The starting design was a 114-residue nanobody, modelled against a bacterial YlxR family protein with its three CDR loops gathered around a helix near the target's C terminus.

Target sequence: MKGHIPERTCVGCRRKAPKGQFVRVARAPGGGVSIDPTGRSPGRGAYVCPREGCVRQARKRRALSRALRVEVDEGFYDELLRYVLRLRGPQD

Starting nanobody: QVQLVESGGGLVQAGGSLRLSCAASGSISSINRMGWYRQAPGKQRELVAAINRFEEINYADSVKGRFTLSRDNAKNTVYLQMNSLKPEDTAVYYCNVFTLRDYWGQGTQVTVSS

Co-folded model of the target and the binder:
Amino acid sequence: MKGHIPERTCVGCRRKAPKGQFVRVARAPGGGVSIDPTGRSPGRGAYVCPREGCVRQARKRRALSRALRVEVDEGFYDELLRYVLRLRGPQD
Amino acid sequence: QVQLVESGGGLVQAGGSLRLSCAASGSISSINRMGWYRQAPGKQRELVAAINRFEEINYADSVKGRFTLSRDNAKNTVYLQMNSLKPEDTAVYYCNVFTLRDYWGQGTQVTVSS
């Protein structure tokens, strides 16, 4: 049986979609916050569309800090932006 | 760590076709993007085509309509079908895999003669 994929909401734009359509950011049980490329890291997760605009909106709204219940600094949003831009590839 | 095996390069006349293959192995569960870059002598490396884990494909404008990228997920392999080749497509073609870092193949020469 395949095909049941839980939905999640982008913390930037609020779009709902199957969780595989997002980048997951995880807060480990030990406290660290990291980008989770496999989607399998333990801990609380937050989801954002793989789009520059959604990362920038999440930064503006401090959405990751709220979703993960931990302070997420500007450096992490910079890392996430670079990751999303690299993930999509150069647009010219 | 990720290992890449490239194949399919060579010499071909203008208007001809080639198919490149790149198979990834090793720590492949976190592959986010796979594809091909190329570098001609004296030029910077440029994107040719890549597919990400959301199945979005990016092509360089110069190859759209002529090149087709495809992926065999079961084999973690991408293929680049290059049709209507032109002398300006002559370059070393590199497979690239992106996880949280980049991995690069050793490159394969594609030469298109007029």
């Amino acid at each position: 049986m395949k095909g049941h994929i839980p939905e999640r909401t982008c913390v930037g734009c609020r779009r709902k979609a199957p969780k595989g359509q997002f980048v997951r950011v995880a807060r480990a049980p030990g406290g660290g916050v990291s980008i989770d490329p496999t989607g399998r890291s333990p801990g609380r997760g937050a989801y954002v569309c793989p789009r520059e605009g959604c990362v920038r909106q999440a930064r503006k709204r401090r959405a990751l800090s709220r979703a993960l219940r931990v302070e997420v600094d500007e450096g992490f949003y910079d890392e996430l932006l670079r990751y999303v831009l690299r993930l999509r590839g150069p647009q010219d | 760590q990720v290992q890449l095996v490239e194949s399919g390069g060579g010499l071909v006349q203008a208007g001809g076709s080639l198919r490149l293959s790149c198979a990834a192995s090793g720590s492949i569960s976190s592959i986010n993007r796979m594809g091909w870059y190329r570098q001609a002598p004296g030029k910077q490396r440029e994107l040719v085509a890549a597919i990400n884990r959301f199945e979005e494909i990016n092509y360089a404008d110069s190859v759209k309509g002529r090149f087709t990228l495809s992926r065999d997920n079961a084999k973690n392999t991408v293929y680049l079908q290059m049709n209507s080749l032109k002398p300006e497509d002559t370059a070393v073609y590199y497979c690239n895999v992106f996880t949280l870092r980049d991995y690069w193949g050793q490159g394969t020469q594609v030469t298109v003669s007029s």

All structures and outcomes here came from computation, so they are plausible predictions that no experiment has checked. Residues are numbered sequentially along each chain, not by an antibody scheme.

The target helix presented Tyr83, Arg86, Leu87 and Arg88. The binder's Asn32 and Phe98 lay against both Tyr83 and Leu87, while its Asp102 and Glu56 formed salt bridges with Arg86 and Arg88, respectively. Nearby, binder Phe54 and Leu100 reached the target's Pro50 and Pro37. This design was the first baseline, and a mutant replaced the baseline only by ranking better.

## Mutant 1: positions 33 and 100

The substitutions were arginine 33 to serine in CDR1 and leucine 100 to lysine in CDR3. Arg33 had hydrogen-bonded to the backbone of target Leu87, and Leu100 had rested on target Ile35, Pro37 and Tyr83.

The mutant ranked far worse and had no reliable pose. Losing the hydrogen bond or putting a charge on a hydrophobic patch could each have been responsible.

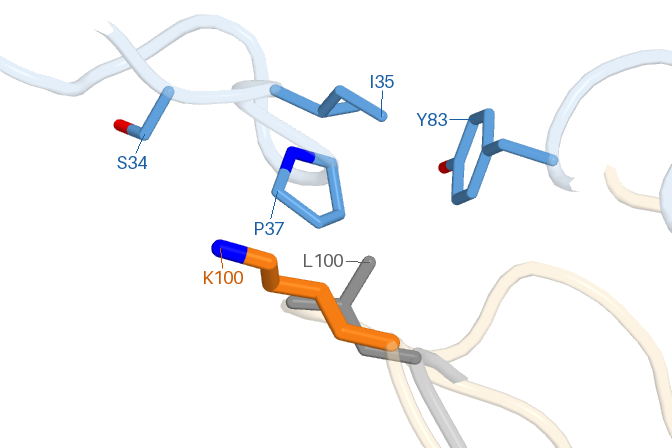
Leucine 100 to lysine, with the old side chain gray, the new one orange, and target Ser34, Ile35, Pro37 and Tyr83 blue. These views use one predicted model apiece and draw its polar contacts as dashes; the text counts only contacts that most of the models share.

## Mutant 2: positions 56 and 102

Glutamate 56 to tryptophan in CDR2 came with aspartate 102 to glutamine in CDR3. These acids had paired with the target's Arg88 and Arg86.

Predicted binding was far worse, and the placement became uncertain. Neither replacement can form a salt bridge, although the two losses need not have mattered equally.

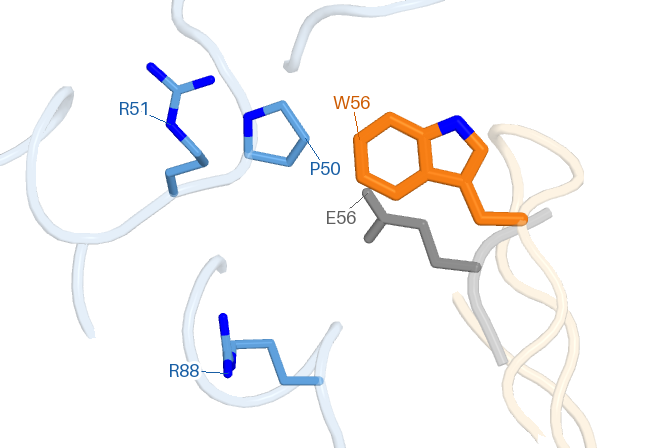
Glutamate 56 to tryptophan beside target Pro50, Arg51 and Arg88.

## Mutant 3: positions 29, 32 and 53

This mutant combined serine 29 to asparagine, asparagine 32 to leucine and arginine 53 to lysine. On the target, Ser29 had grazed Arg40, Asn32 had hydrogen-bonded to Tyr83, and Arg53 had bonded to the Phe22 backbone.

It ranked worse, with no dependable contacts to inspect. Leucine's side chain cannot hydrogen-bond, which may have contributed, but the other substitutions could also have hurt.

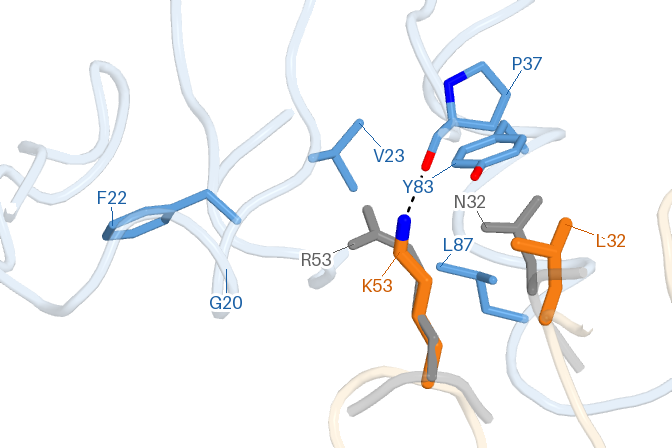
Asparagine 32 to leucine and arginine 53 to lysine near target Phe22, Tyr83 and Leu87.

## Mutant 4: positions 54 and 56

CDR2 took phenylalanine 54 to proline and glutamate 56 to aspartate. The ring had sat among target Gln21, Pro50 and Leu87, and the acid had reached target Arg88.

The pair was predicted to bind far worse, and no convincing complex emerged. Proline probably removed much of the ring's packing and may also have distorted the loop.

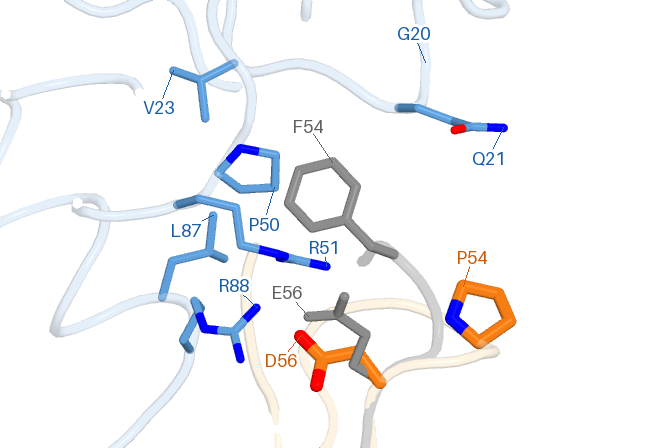
Phenylalanine 54 to proline and glutamate 56 to aspartate, overlaid on the baseline pose near target Gln21, Pro50 and Arg88.

## Mutant 5: positions 33, 96 and 102

Arginine 33 to lysine, asparagine 96 to tryptophan and aspartate 102 to phenylalanine all fell around target Arg86. Arg33 had held a like charge near it, Asn96 had hydrogen-bonded to it, and Asp102 had supplied its countercharge.

This mutant ranked far worse and could not be placed reliably. Exchanging two polar partners of the arginine for bulky rings was a plausible cause.

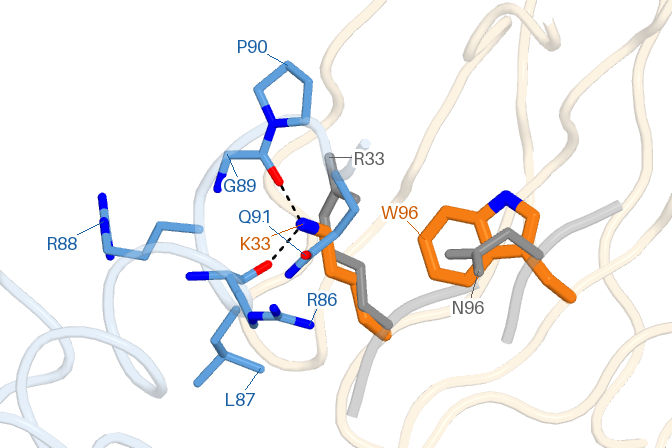
Arginine 33 to lysine and asparagine 96 to tryptophan along target Arg86 to Gln91.

## Mutant 6: positions 30 and 33

In CDR1, serine 30 to asparagine accompanied arginine 33 to glutamate. Ser30 had brushed target Pro37 and Thr38, while Arg33 had lain against target Leu87, close to the positive Arg86.

Binding was predicted to be far worse, with no settled pose. Any benefit from removing the charge repulsion was apparently outweighed, perhaps by losing arginine's packing and its hydrogen bond to the target backbone.

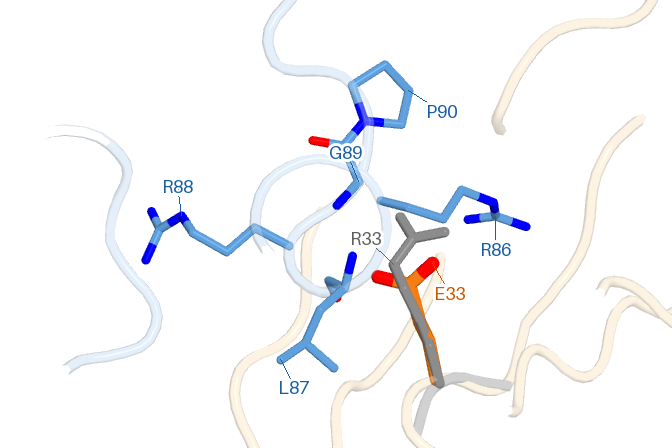
Arginine 33 to glutamate, overlaid on the baseline pose beside target Arg86 to Pro90.

## Mutant 7: positions 54, 56 and 98

The substitutions were phenylalanine 54 to tyrosine, glutamate 56 to tryptophan and phenylalanine 98 to glutamate. Both rings had touched target Leu87, with Phe98 also covering Tyr83 and Arg86, and Glu56 had paired with target Arg88.

The mutant ranked about the same, so the baseline stayed. In a shifted pose, Tyr54 kept the old ring's contacts, added target Phe22 and Val23, and hydrogen-bonded to Tyr83. Trp56 lay on target Cys49, Pro50 and Arg51 and bonded to the Gln21 backbone, while binder Tyr37 and Trp104 met target Pro90. However, Glu98 only skimmed Arg86, and binder Asn32 lost its hydrogen bond. The gains and losses seem to have cancelled.

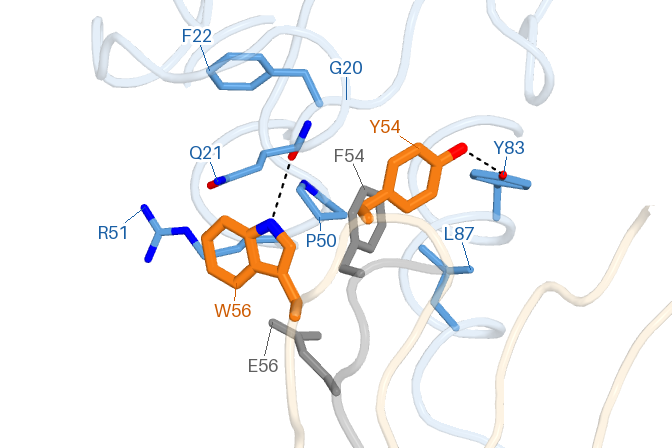
Phenylalanine 54 to tyrosine and glutamate 56 to tryptophan among target Gln21, Pro50, Arg51 and Tyr83.

## Mutant 8: positions 32 and 102

Asparagine 32 to isoleucine was paired with aspartate 102 to glutamine. The old residues had made a hydrogen bond to target Tyr83 and a salt bridge to target Arg86.

The result ranked worse, and its pose was uncertain. Giving up two polar links to the same helix was the likely cost.

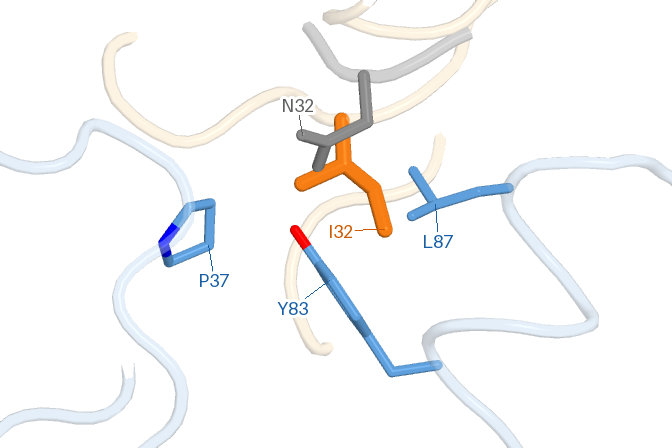
Asparagine 32 to isoleucine beside target Pro37, Tyr83 and Leu87.

## Mutant 9: positions 29 and 54

Next came serine 29 to valine and phenylalanine 54 to leucine. Ser29 had scarcely reached target Arg40, whereas Phe54 had fitted against target Gln21, Pro50 and Leu87.

The mutant was predicted to bind far worse and lacked a trustworthy pose. With Ser29 so peripheral, the lost ring was the stronger suspect, suggesting that hydrophobicity alone was insufficient at 54.

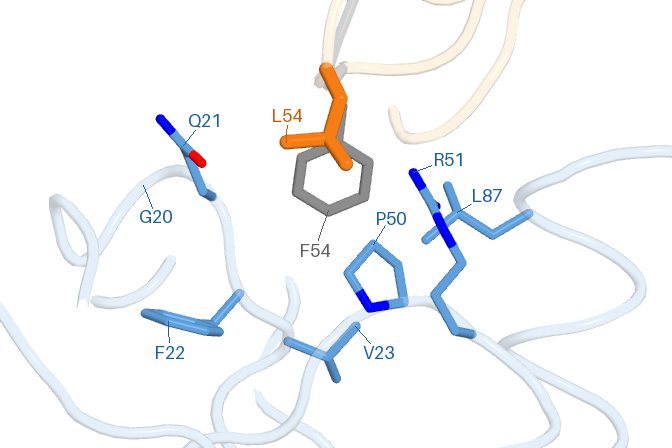
Phenylalanine 54 to leucine, overlaid on the baseline pose among target Gln21, Pro50 and Leu87.

## Mutant 10: positions 32 and 54

Asparagine 32 to serine and phenylalanine 54 to asparagine altered two neighbours of target Leu87. Asn32 had also bonded to target Tyr83.

This combination ranked far worse, leaving no clear docking arrangement. Serine could in principle keep a hydrogen bond, so the small polar residue in place of the ring seemed the likelier problem.

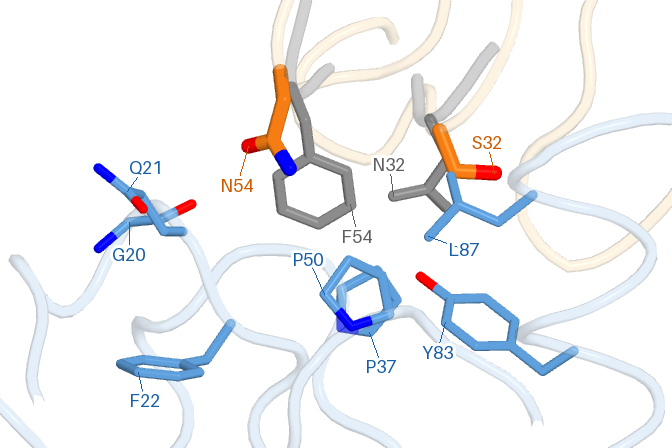
Phenylalanine 54 to asparagine and asparagine 32 to serine, overlaid on the baseline pose near target Pro50, Tyr83 and Leu87.

## Mutant 11: positions 30, 32 and 98

Serine 30 to threonine joined asparagine 32 to methionine and phenylalanine 98 to tryptophan. On the target, Ser30 had brushed Pro37 and Thr38, Asn32 had bonded to Tyr83, and Phe98 had covered Tyr83, Arg86 and Leu87.

The mutant ranked better, and all three substitutions entered the baseline. Thr30 and Trp98 kept their predecessors' partners, Met32 lay against target Pro37 and Leu87, and binder Phe54 gained target Val23. The hydrogen bonds from binder positions 32, 33 and 96 disappeared. Fuller packing, possibly from the larger indole ring, may have compensated, although no substitution was tested alone.

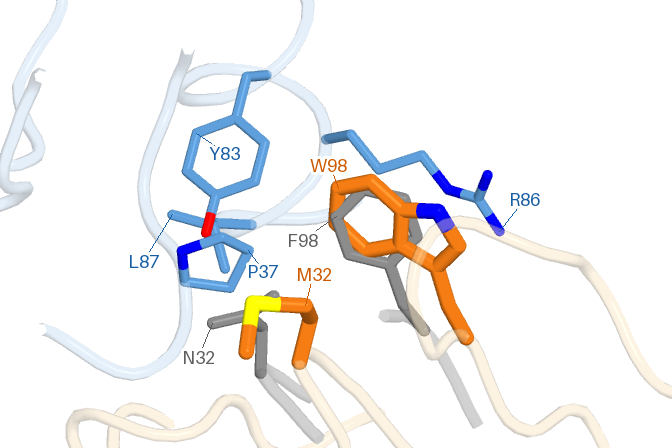
Phenylalanine 98 to tryptophan and asparagine 32 to methionine against target Pro37, Tyr83, Arg86 and Leu87.

## Mutant 12: positions 53 and 54

The new baseline received arginine 53 to leucine and phenylalanine 54 to aspartate. Arg53 had bonded to the backbone of target Phe22, and Phe54 had contacted target Gln21, Phe22, Val23, Pro50 and Leu87.

Predicted binding became far worse, with no credible pose. A carboxylate would probably be costly to bury in that largely nonpolar site, and leucine could not replace the hydrogen bond.

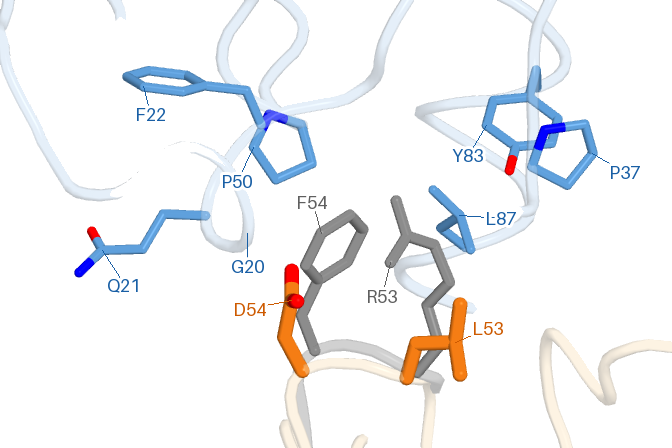
Phenylalanine 54 to aspartate and arginine 53 to leucine, overlaid on the baseline pose near target Phe22, Pro50 and Leu87.

## Mutant 13: positions 32 and 56

Methionine 32 to serine and glutamate 56 to serine shortened two side chains. Met32 had leaned on target Pro37 and Leu87, while Glu56 by now only grazed target Arg51 and Arg88.

This mutant ranked far better and became the baseline. Ser32 sat against target Tyr83 and hydrogen-bonded to it, whereas Ser56 had no persistent target contact. Restoring that bond with a compact residue was a plausible explanation, though removing a poorly paired acid may also have helped. The result strengthened the suspicion that Asn54 had been the trouble in mutant 10.

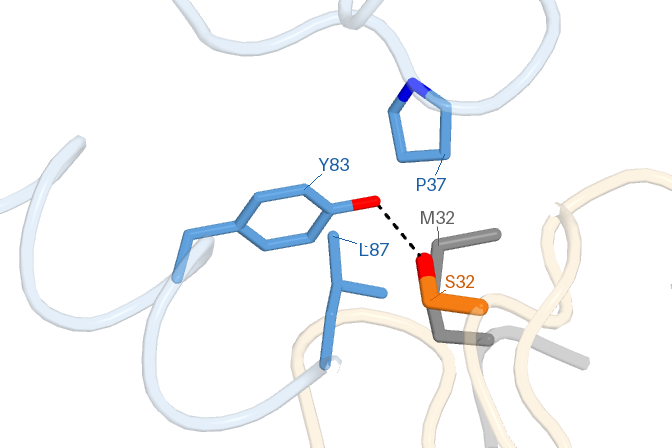
Methionine 32 to serine beside target Pro37, Tyr83 and Leu87.

## Mutant 14: positions 28 and 30

Isoleucine 28 to threonine came with threonine 30 to serine, a return to the starting residue. Ile28 had made no lasting target contact, and Thr30 had lightly touched target Pro37 and Thr38.

The pair was predicted to bind better, and both were carried forward. Thr28 still had no regular partner, Ser30 kept the same light touch, and binder Asn58 lost its packing against target Arg88. These contacts did not explain the gain.

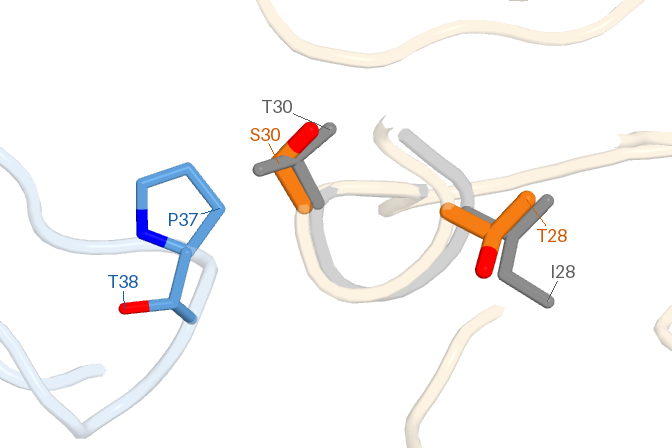
Threonine 30 to serine and isoleucine 28 to threonine, with target Pro37 and Thr38.

## Mutant 15: positions 53 and 54

Arginine 53 to leucine was now combined with phenylalanine 54 to valine. Arg53 had only glancing contacts with target Phe22, Val23, Pro37 and Tyr83, while Phe54 still lay between target Val23, Pro50 and Leu87.

The ranking was far worse, and the pose was unresolved. Valine was probably too short to span the ring's site, although a cost from Leu53 could not be excluded.

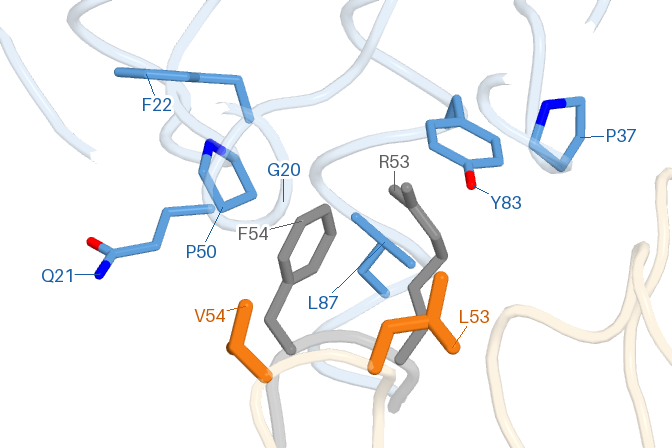
Phenylalanine 54 to valine and arginine 53 to leucine, overlaid on the baseline pose near target Phe22, Pro50 and Leu87.

## Mutant 16: positions 54 and 102

Phenylalanine 54 to methionine and aspartate 102 to tryptophan replaced the ring beside target Pro50 and the acid paired with target Arg86.

This mutant was expected to bind far worse and had no well-defined placement. Flexible methionine may have been a poor stand-in for a flat ring, but losing the salt bridge could also have accounted for the result.

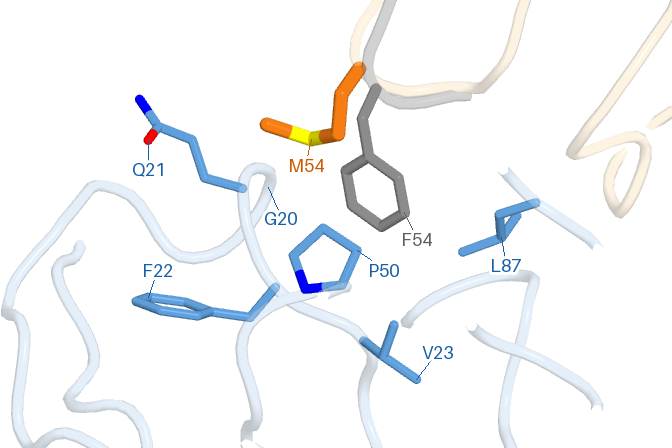
Phenylalanine 54 to methionine, overlaid on the baseline pose among target Gln21, Val23, Pro50 and Leu87.

## Mutant 17: positions 32 and 54

Serine 32 to glutamate accompanied phenylalanine 54 to isoleucine. Ser32 had bonded to target Tyr83, and Phe54 had bridged target Gln21, Phe22, Val23, Pro50 and Leu87.

It ranked far worse, with no reliable new contacts. Glutamate may have brought an unpaired charge into the interface, while branched isoleucine probably could not reproduce the ring's fit.

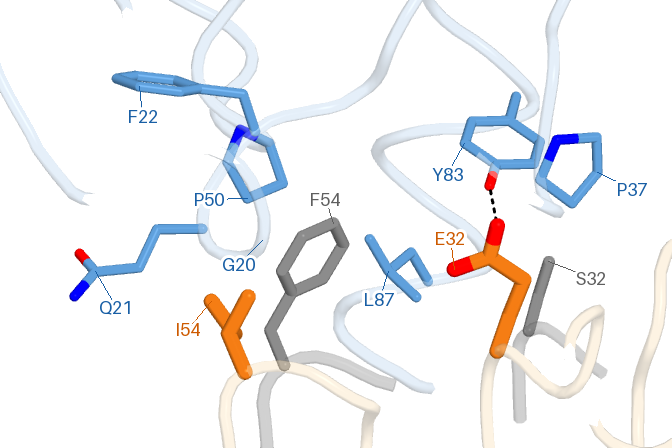
Phenylalanine 54 to isoleucine and serine 32 to glutamate near target Pro37, Pro50, Tyr83 and Leu87.

## The final design and what the target favored

Mutant 14 was the best design, ranking far better than the start with a confidently predicted interface. Its net substitutions were isoleucine 28 to threonine, asparagine 32 to serine, glutamate 56 to serine and phenylalanine 98 to tryptophan.

Final nanobody: QVQLVESGGGLVQAGGSLRLSCAASGSTSSISRMGWYRQAPGKQRELVAAINRFESINYADSVKGRFTLSRDNAKNTVYLQMNSLKPEDTAVYYCNVWTLRDYWGQGTQVTVSS

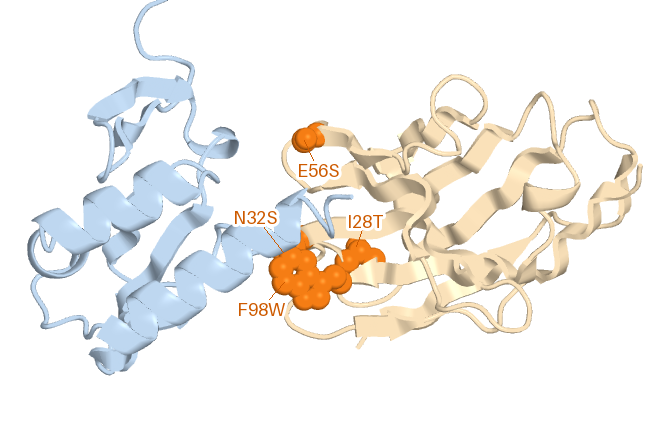
The final complex, with the target pale blue, the binder pale orange and side chains that differ from the start as orange spheres.

The predictions favored a binder that enclosed the target's Tyr83, Arg86 and Leu87. A large aromatic at binder position 98 covered all three, a small hydrogen-bonding serine at 32 met Tyr83, and an acid at 102 paired with Arg86. An aromatic ring at 54 linked Leu87 to the target's Gln21, Phe22, Val23 and Pro50. Around this core, the binder's hydrophobic Leu100 covered target Pro37 and Tyr83, its Arg33 and Asn52 bonded to the Leu87 backbone, and its Leu47 and Asn58 held target Pro90. The starting salt bridge from position 56 was dispensable.

The clearest thing to avoid was a nonaromatic residue at 54: every such mutant ranked far worse, and only the one carrying tyrosine held level. Mutants that replaced Arg33 or Asp102, or put lysine at 100, also fell behind. Because substitutions always came in groups, these preferences remain inferences, but together the predictions favored aromatic packing at 54 and 98, a compact polar residue at 32, and keeping Arg33, Leu100 and Asp102.